Q: An arginine on the target meets both a glutamate and a methionine of the binder, pairing with one and packing against the other. What are these two proteins?

A: The target is an HTH marR-type domain-containing protein from Pseudonocardiaceae, and its partner is a 77-residue, three-helix minibinder. All structures and binding changes here are computed predictions, not measurements.

Q: Here is the target sequence: MTASRVLVAVAARSLAAAGDVTLPQYRALVVLATRGPQRGIDLAEALGVNPSSATRLLDRLSRGGLIRRTRLRADRRAVRVALSPTGRQLVAEVTQRRRREVEQLMRALPAEQHQLVVTALHAIADAAGEAPERDLAVGLGW

And here is the starting binder: MSISLKAFLREAKESLETIKKLMAKGKSKVVDVLLRLIDLQQAYIMMMSGDASKEEKAKARKVYSDIVNYVANWLSQ

Co-folded model of the target and the binder:
């Protein structure tokens, strides 16, 4: 197997968005799945995004039925955010799919070549970090 | 959307801690290690494609590369 084939397979699987959600949306859902319900401000901090970006992100997730938001009575600026059942199912499906894809890749490679996967991920991440997010989506089939 | 250097460094630290725990359980956990690294890679790409300073991006790259090398070395053992 050539390094270029490994790079393409890893890039397609490691950077794929889940269905119709963007990468930032998926990251938010994963935080909620792993850490449980969060205040909106704590989620924004965990994601490293400013409040206006967090608000827009949460609005999109709520319209998609993937999260539920509740205003806290003690502080009306405070919002508690949790996964909906649909959001929980989406995270589980994407996580299982990515796990299966990585398992298949590792089975197709001899153990001596497993470190090549990590090297390929590093090279792709550097190339992707230098390109606009839109070009990444088009170029990597997202 | 981008993430800050601070948020990336926090995610990198948490990822490394998780990866070390998985490695301690042996090579049967190799897929879990790679899935965690892929999650960190997504945060790294968001950091690097954003408008962080050249110095901040250099720091993120160093931290990410060190973690990648750590995993690669483990896989080669």
């Amino acid at each position: 197997m050539t390094a270029s084939r490994v790079l393409v397979a890893v890039a397609a699987r490691s950077l794929a968005a889940a269905g119709d959600v963007t990468l930032p949306q998926y990251r938010a859902l994963v935080v909620l799945a792993t850490r449980g319900p969060q205040r909106g401000i704590d989620l924004a901090e965990a994601l490293g995004v400013n409040p206006s970006s967090a608000t827009r992100l949460l609005d999109r997730l709520s319209r998609g039925g993937l999260i539920r938001r509740t205003r806290l009575r003690a502080d009306r600026r405070a919002v508690r955010v949790a996964l909906s059942p649909t959001g929980r199912q989406l995270v589980a499906e994407v996580t299982q799919r990515r796990r299966r894809e990585v398992e298949q890749l590792m089975r197709a490679l001899p153990a001596e070549q497993h470190q090549l996967v990590v090297t390929a991920l590093h090279a792709i991440a550097d190339a992707a970090g230098e390109a606009p997010e839109r070009d990444l989506a088009v170029g990597l089939g997202w | 959307m981008s993430i800050s250097l601070k948020a990336f460094l926090r995610e990198a630290k948490e990822s490394l801690e998780t990866i070390k725990k998985l490695m301690a359980k042996g090579k049967s956990k190799v897929v879990d290690v790679l899935l965690r690294l892929i999650d960190l890679q997504q945060a790294y790409i968001m950091m690097m494609s954003g408008d962080a300073s050249k110095e901040e991006k250099a720091k993120a790259r160093k931290v990410y590369s060190d973690i990648v090398n750590y995993v690669a070395n483990w896989l080669s053992q």

How do they fit together?

A: Binder helix 2 runs along the target from Arg99 and Val102 to Ala125 and Gly129. Helix 3 lies against target Val118 and His122, while helix 1 offers glutamates to Arg35 and to that arginine, Arg27. Each variant is compared with the parent, the best design so far, and only an improvement replaces it.

Q: Binder Met48, in helix 2, rests against target Gly129. Would M48R disrupt binding?

A: No, predicted binding looks undisturbed. Arg48 forms a salt bridge with target Asp126, but that may only repay the lost packing and the cost of drawing charges out of water.

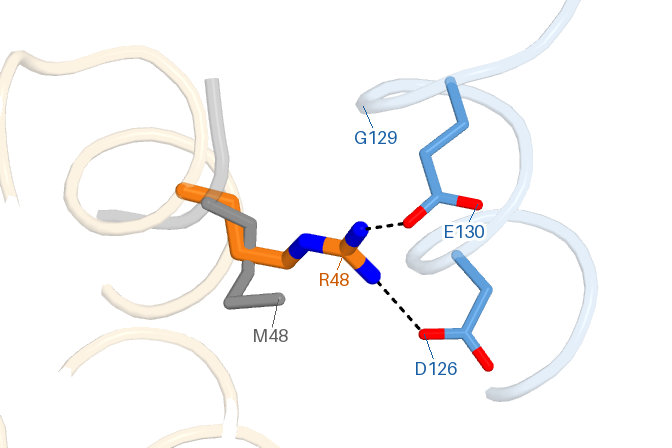
M48R near target Asp126, Gly129 and Glu130, with the old side chain gray, the new one orange and target residues blue. Throughout, dashed lines are the polar contacts of just the one model drawn; only those that persist from model to model count as bonds in the text.

Q: Leu35, also in helix 2, lies against target Arg98 and Arg99. What happens if we go with L35F?

A: Predicted binding gets far weaker. Phe35 keeps both neighbors and adds target Thr95, but binder Val31 loses contact with Arg99. The rigid ring probably crowds a spot that suits leucine.

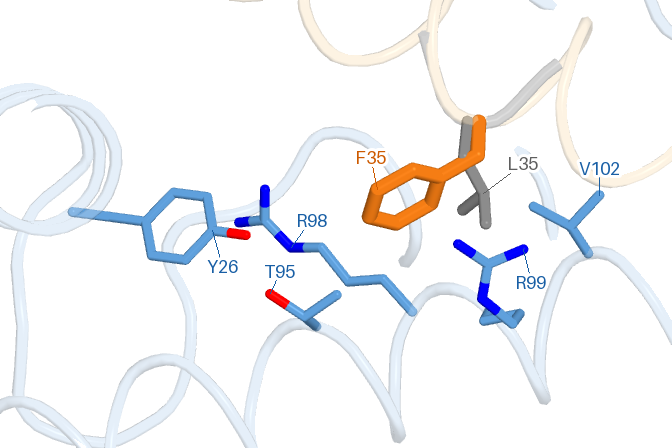
L35F among target Tyr26, Thr95, Arg98, Arg99 and Val102.

Q: Ser76, at the end of binder helix 3, grazes target Gln115. So if I introduce S76H, does binding go down?

A: No, it holds steady in the prediction. Histidine also just brushes Gln115, so its extra size seems to go unused.

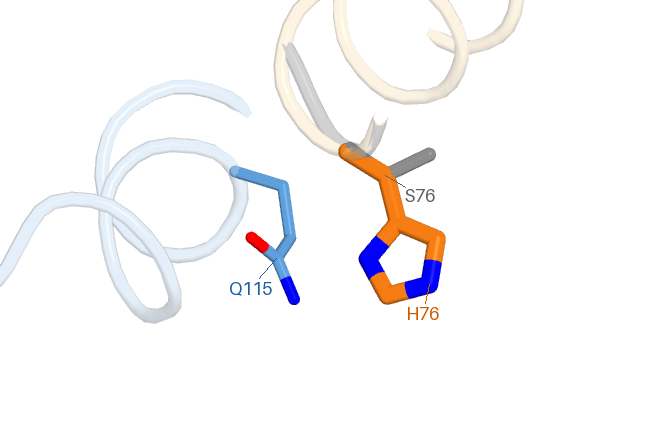
S76H beside target Gln115.

Q: Ser49 in helix 2 shares a backbone-to-backbone hydrogen bond with target Gly129, and Val68 in helix 3 contacts target Val118 and His122. If the parent acquires S49Q and V68A, which direction would binding move?

A: Upward, the model predicts, and both substitutions carry forward. Gln49 hydrogen-bonds to the backbone of target Ala128 and leans on Gly129, while Ala68 hardly reaches Val118. Either the new bond or reduced bulk on helix 3 could help, and this variant cannot separate them.

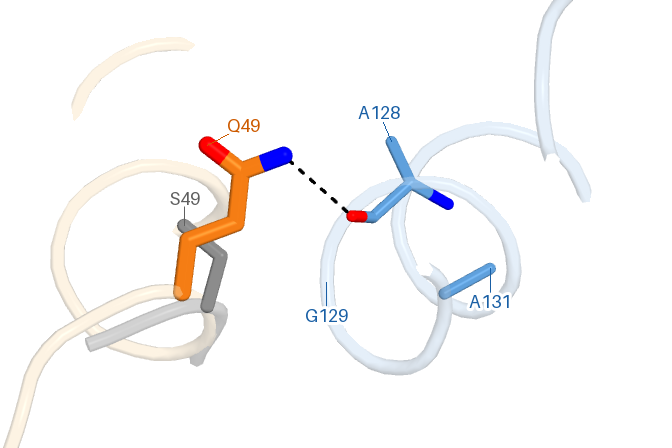
S49Q near target Ala128, Gly129 and Ala131.

Q: Gln41, midway along helix 2, touches target Leu121 and Ala125 and hydrogen-bonds to the Leu121 backbone. If we swap in Q41T, does the binder hold on any differently?

A: Yes, it is predicted to hold on better, and this becomes the parent. Thr41 sits against target Leu15, and binder Gln42 gains packing with Leu15 and a hydrogen bond to its backbone, although Gln49 comes off target Gly129. This largely nonpolar patch may prefer a side chain without a long polar amide.

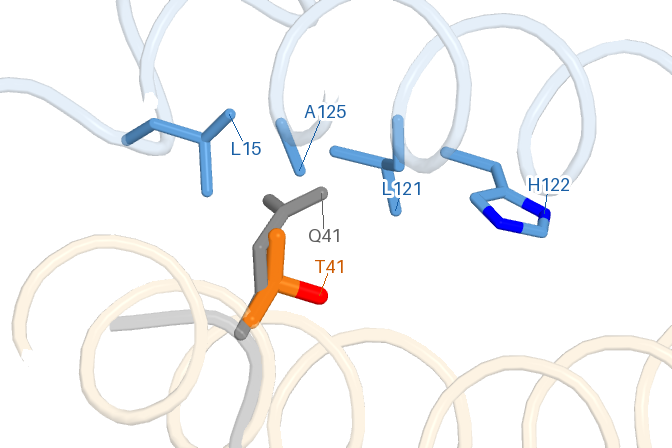
Q41T among target Leu15, Leu121, His122 and Ala125.

Q: Now Thr41 meets target Leu15, and Met48 still meets Gly129. Would T41L with M48S disrupt binding?

A: No, computed binding is about the same. Leu41 reaches target Leu15, Leu121, Ile124 and Ala125, but Ser48 only skims Ala128 and Gly129, and binder Tyr44 loses its hydrogen bond to Asp126. Gains and losses may cancel. The parent keeps Thr41 and Met48.

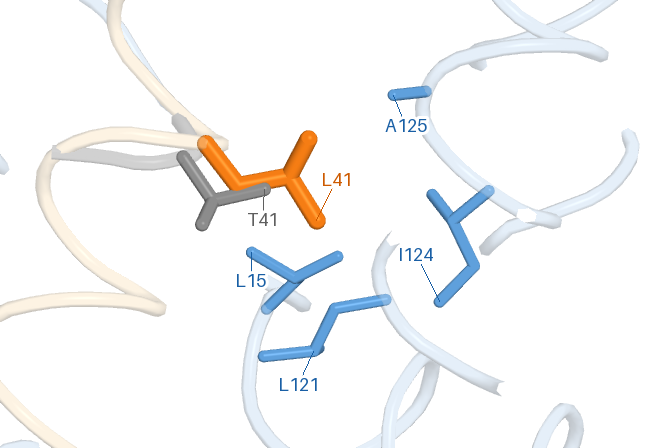
T41L among target Leu15, Leu121, Ile124 and Ala125.

Q: Tyr44, in helix 2, covers target Ala125 as well as bonding to Asp126. What happens to binding with Y44K?

A: It gets far weaker in the model. Lys44 finds no lasting contact, the binder shifts, and helix 3 loses both the bond from Ser65 to target His122 and the contact from Val71 to target Val118. The ring probably helps seat the binder in a way that flexible lysine cannot, even with an aspartate nearby.

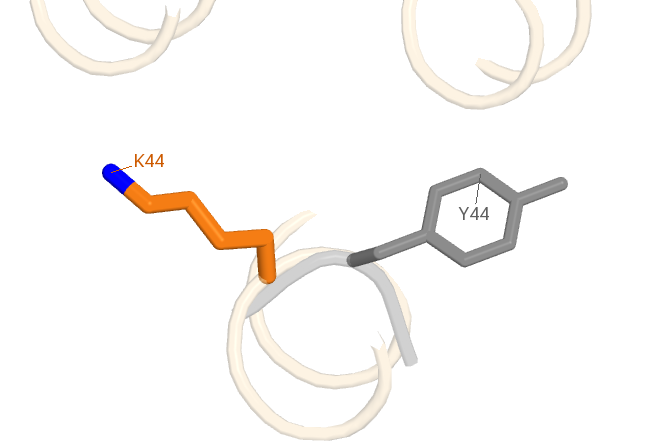
Y44K, with the old binder superimposed on the new pose.

Q: Back to Ser76 and its light touch on target Gln115. If I introduce S76D, does binding go down?

A: No, it is expected to hold steady. Aspartate likewise grazes Gln115, and elsewhere binder Leu35 picks up target Val102. Position 76 looks too peripheral for its chemistry to matter much.

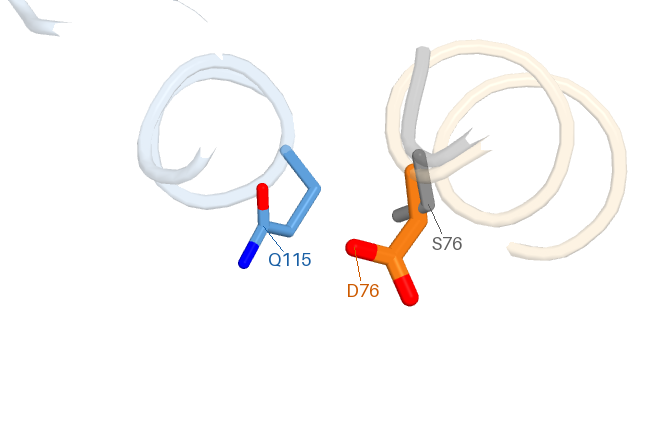
S76D beside target Gln115.

Q: In this parent, Arg10 of helix 1 hydrogen-bonds to the backbone of target Glu45, while Gln49 bonds to the Ala128 backbone and touches target Glu133. Supposing it acquires R10K and Q49M, which way would binding move?

A: Probably nowhere; the prediction stays flat. Lys10 has no stable partner, and Met49 lies against target Glu133, Ala137 and Trp142. New packing may offset the lost hydrogen bonds, or neither position may contribute much.

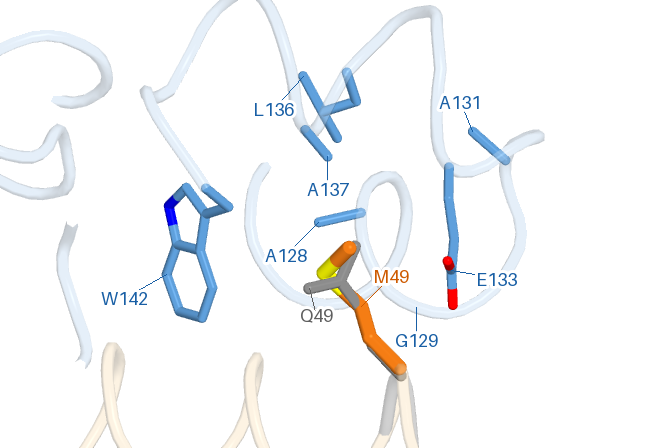
Q49M near target Ala128, Glu133, Ala137 and Trp142.

Q: Leu75, late in helix 3, rests on target His114 and Gln115. If we swap in L75N, does the binder hold on any differently?

A: Yes, its predicted hold weakens. Asn75 makes no persistent contact, and new contacts from binder Val30 and Val71 around target His114 do not compensate. Leucine's nonpolar surface likely helps hold down this end of the helix.

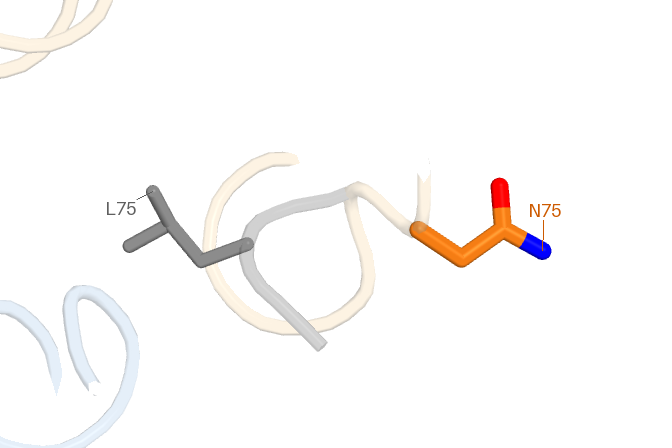
L75N, with the old binder overlaid on the new pose.

Q: Gln49 still has its bond to target Ala128 and its contact with Glu133. Would Q49S, restoring the starting residue, disrupt binding?

A: No, modelled binding looks undisturbed. Ser49 only brushes target Gly129, Ala131 and Leu136, while binder Met1, Ile45 and Met46 gain contacts with the target's tail. Glutamine thus seems dispensable here. That hints that V68A matters in the earlier pair, though the background now includes Thr41. The parent keeps Gln49.

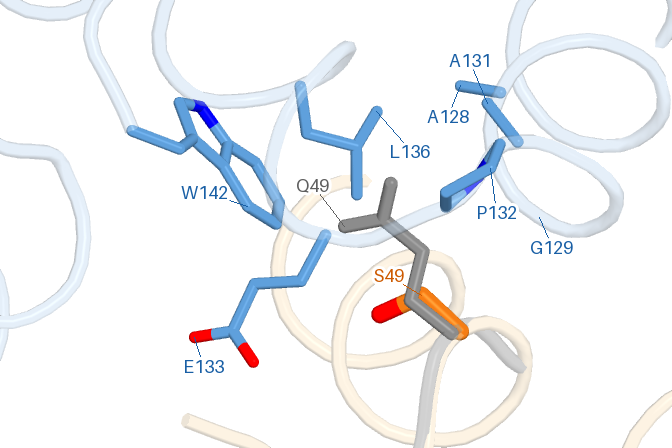
Q49S near target Ala128, Gly129, Ala131, Glu133 and Leu136.

Q: Asp32, early in helix 2, forms a salt bridge with target Arg99. What happens if we go with D32E?

A: Nothing really; predicted binding is roughly unchanged. Glu32 keeps the bridge, presumably because the flexible arginine accommodates a longer acid.

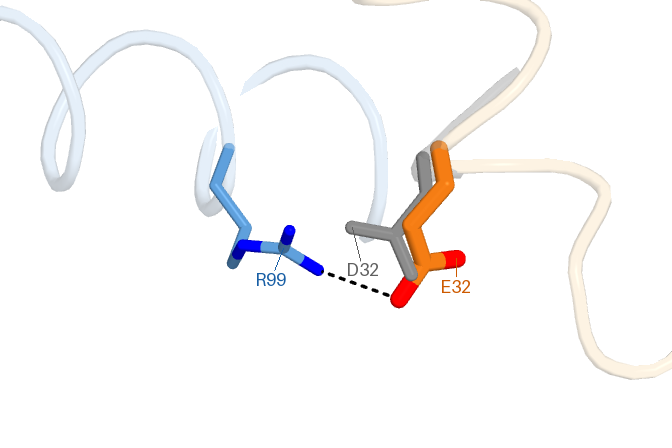
D32E beside target Arg99.

Q: Leu37 in helix 2 contacts target Val118. So if I introduce L37F, does binding go down?

A: No, it holds steady in the model. Phe37 touches both Val118 and Leu121, while binder Glu14 loses its bridge to target Arg35 and Gln42 its bond to the Leu15 backbone. There seems to be room for a ring here, unlike at position 35, but no net reward.

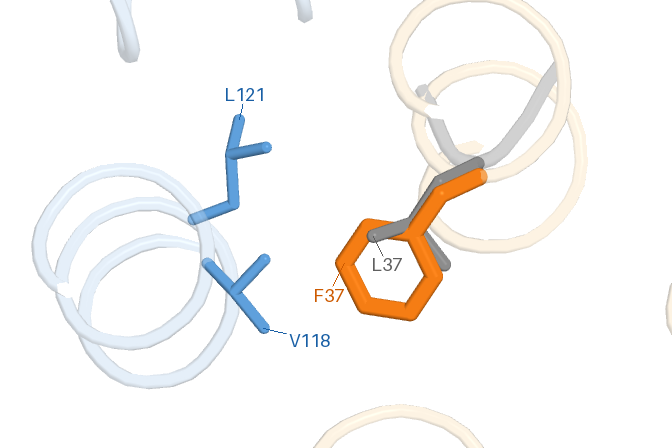
L37F beside target Val118 and Leu121.

Q: Glu11 in helix 1 makes the salt bridge with target Arg27. If the parent acquires E11Q, which direction would binding move?

A: Probably nowhere; computed binding stays flat. Gln11 hydrogen-bonds to Arg27, suggesting that the negative charge is not essential.

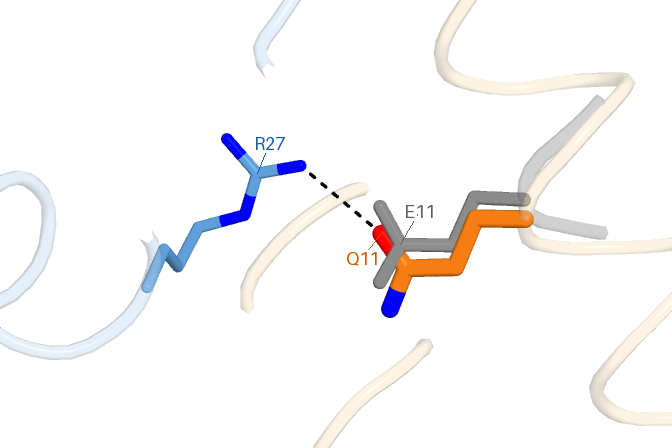
E11Q beside target Arg27.

Q: Ser4, near the start of helix 1, shares a backbone hydrogen bond with Gly48 in a target loop. If we swap in S4E, does the binder's hold change?

A: Yes, it is predicted to hold on better, and S4E joins the parent. Glu4 itself hardly touches Gly48. However, binder Ile3 now settles against target Gly48, Val49 and Asn50, while binder Met1 leaves Pro24, Val49 and Ser53. The gain may come from this rearranged end of the binder, since the glutamate's own contacts do not explain it.

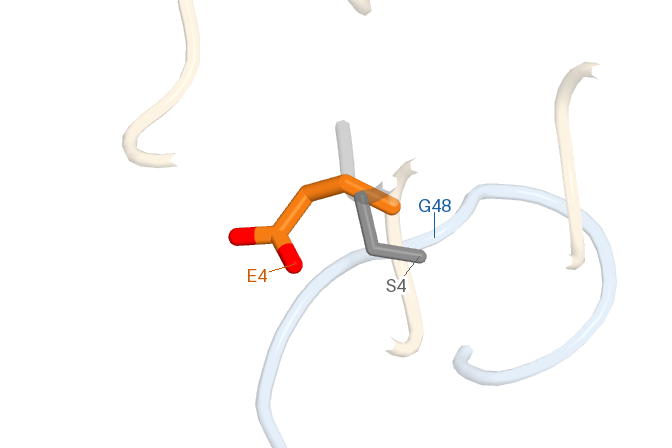
S4E beside target Gly48.

Q: Leu37 still lies against target Val118. Would L37Q disrupt binding?

A: No, binding looks undisturbed in the prediction. Gln37 just skims target Leu121, which binder Thr41 now contacts. With leucine, phenylalanine and glutamine all tolerated, position 37 probably bears little of the load.

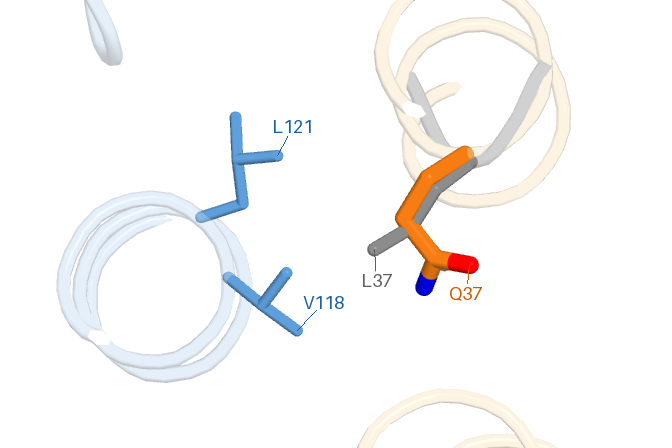
L37Q near target Val118 and Leu121.

Q: Ile45 in helix 2 nestles among target Leu15, Leu23, Ala125 and Ala128. What happens if we go with I45Y?

A: Predicted binding gets weaker. Tyr45 keeps only Leu23 and Ala128, while binder Gln42 loses its packing with Leu15 and Leu75 with target His114. The long, flat ring probably fits this nonpolar hollow less snugly than compact, branched isoleucine.

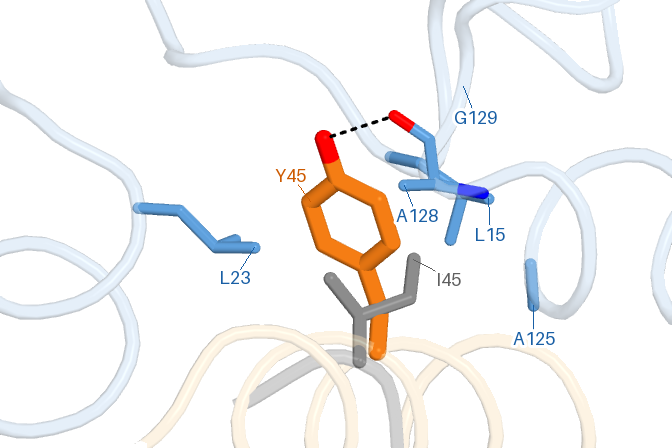
I45Y among target Leu15, Leu23, Ala125, Ala128 and Gly129.

Q: Asp39 in helix 2 also forms a salt bridge with target Arg27. If I introduce D39E, does binding go down?

A: No, it is expected to hold steady. Glu39 loses the bridge and only grazes target Arg27 and Val30. That pairing may be worth little, perhaps because Arg27 has other binder partners.

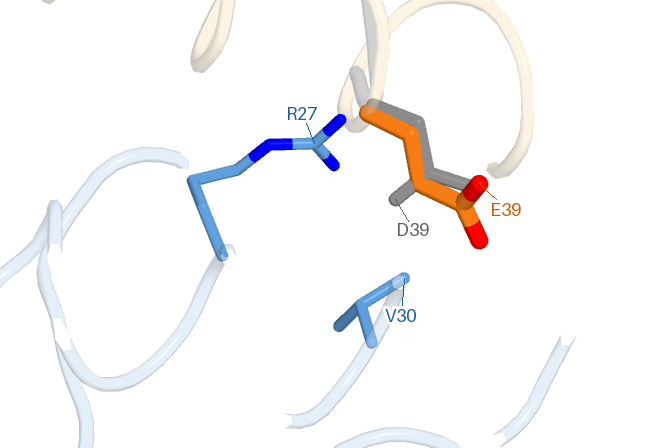
D39E near target Arg27 and Val30.

Q: Glu11, with its salt bridge, is one of them. In a hypothetical where the parent acquires E11R, which way would binding move?

A: Probably nowhere; the prediction is flat. Arg11 brings its positive charge close to target Arg27 and Arg35, and binder Ile45 gains contact with target Trp142. The contacts do not explain the absence of a penalty, but together with E11Q this suggests that charge at position 11 matters little.

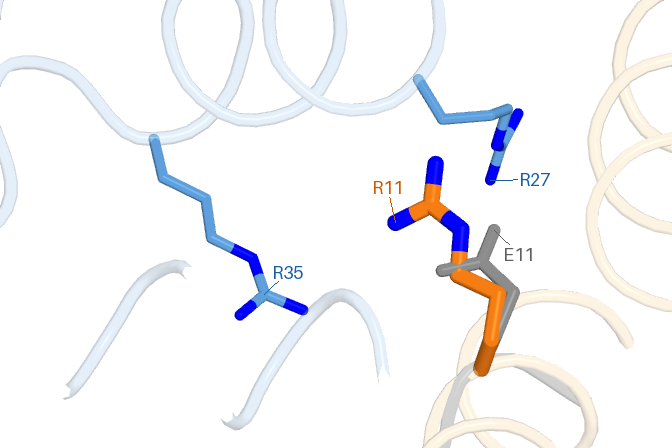
E11R near target Arg27 and Arg35.

Q: Which design comes out best overall?

A: The one carrying S4E, Q41T, S49Q and V68A. It is predicted to bind far better than the start, with a confidently modelled interface.

Its sequence is: MSIELKAFLREAKESLETIKKLMAKGKSKVVDVLLRLIDLTQAYIMMMQGDASKEEKAKARKVYSDIANYVANWLSQ

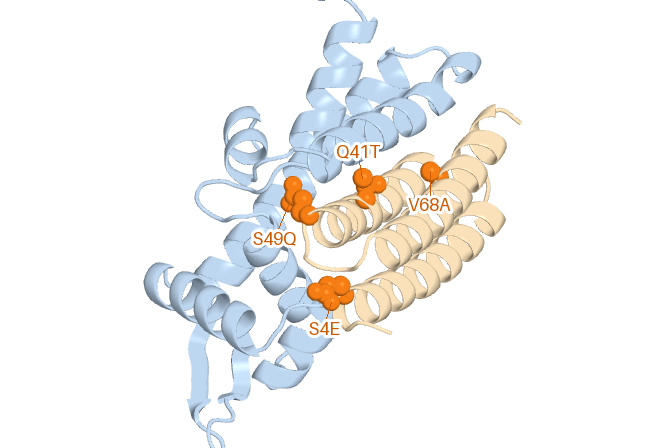
The final complex, with the target pale blue, the binder pale orange and side chains that differ from the start as orange spheres.

Q: So what does this target want from a binder?

A: The predictions favor closely fitted, mostly nonpolar side chains on helices 2 and 3. That means leucine at binder position 35 against target Arg98 and Arg99, tyrosine at 44 over Ala125 and bonded to Asp126, isoleucine at 45 beside Leu15 and Leu23, and leucine at 75 against His114 and Gln115. They also favor threonine over glutamine at 41, glutamate over serine at 4, perhaps indirectly, and the pair of Ala68 and Gln49, though 49 accepts serine too.

Acidic binder residues complement the target's arginines, yet the bridges from positions 11 and 39 each appear expendable, and positions 37 and 76 tolerate varied chemistry. The things to avoid are bulky rings at 35 and 45, lysine at 44 and a small polar residue such as asparagine at 75.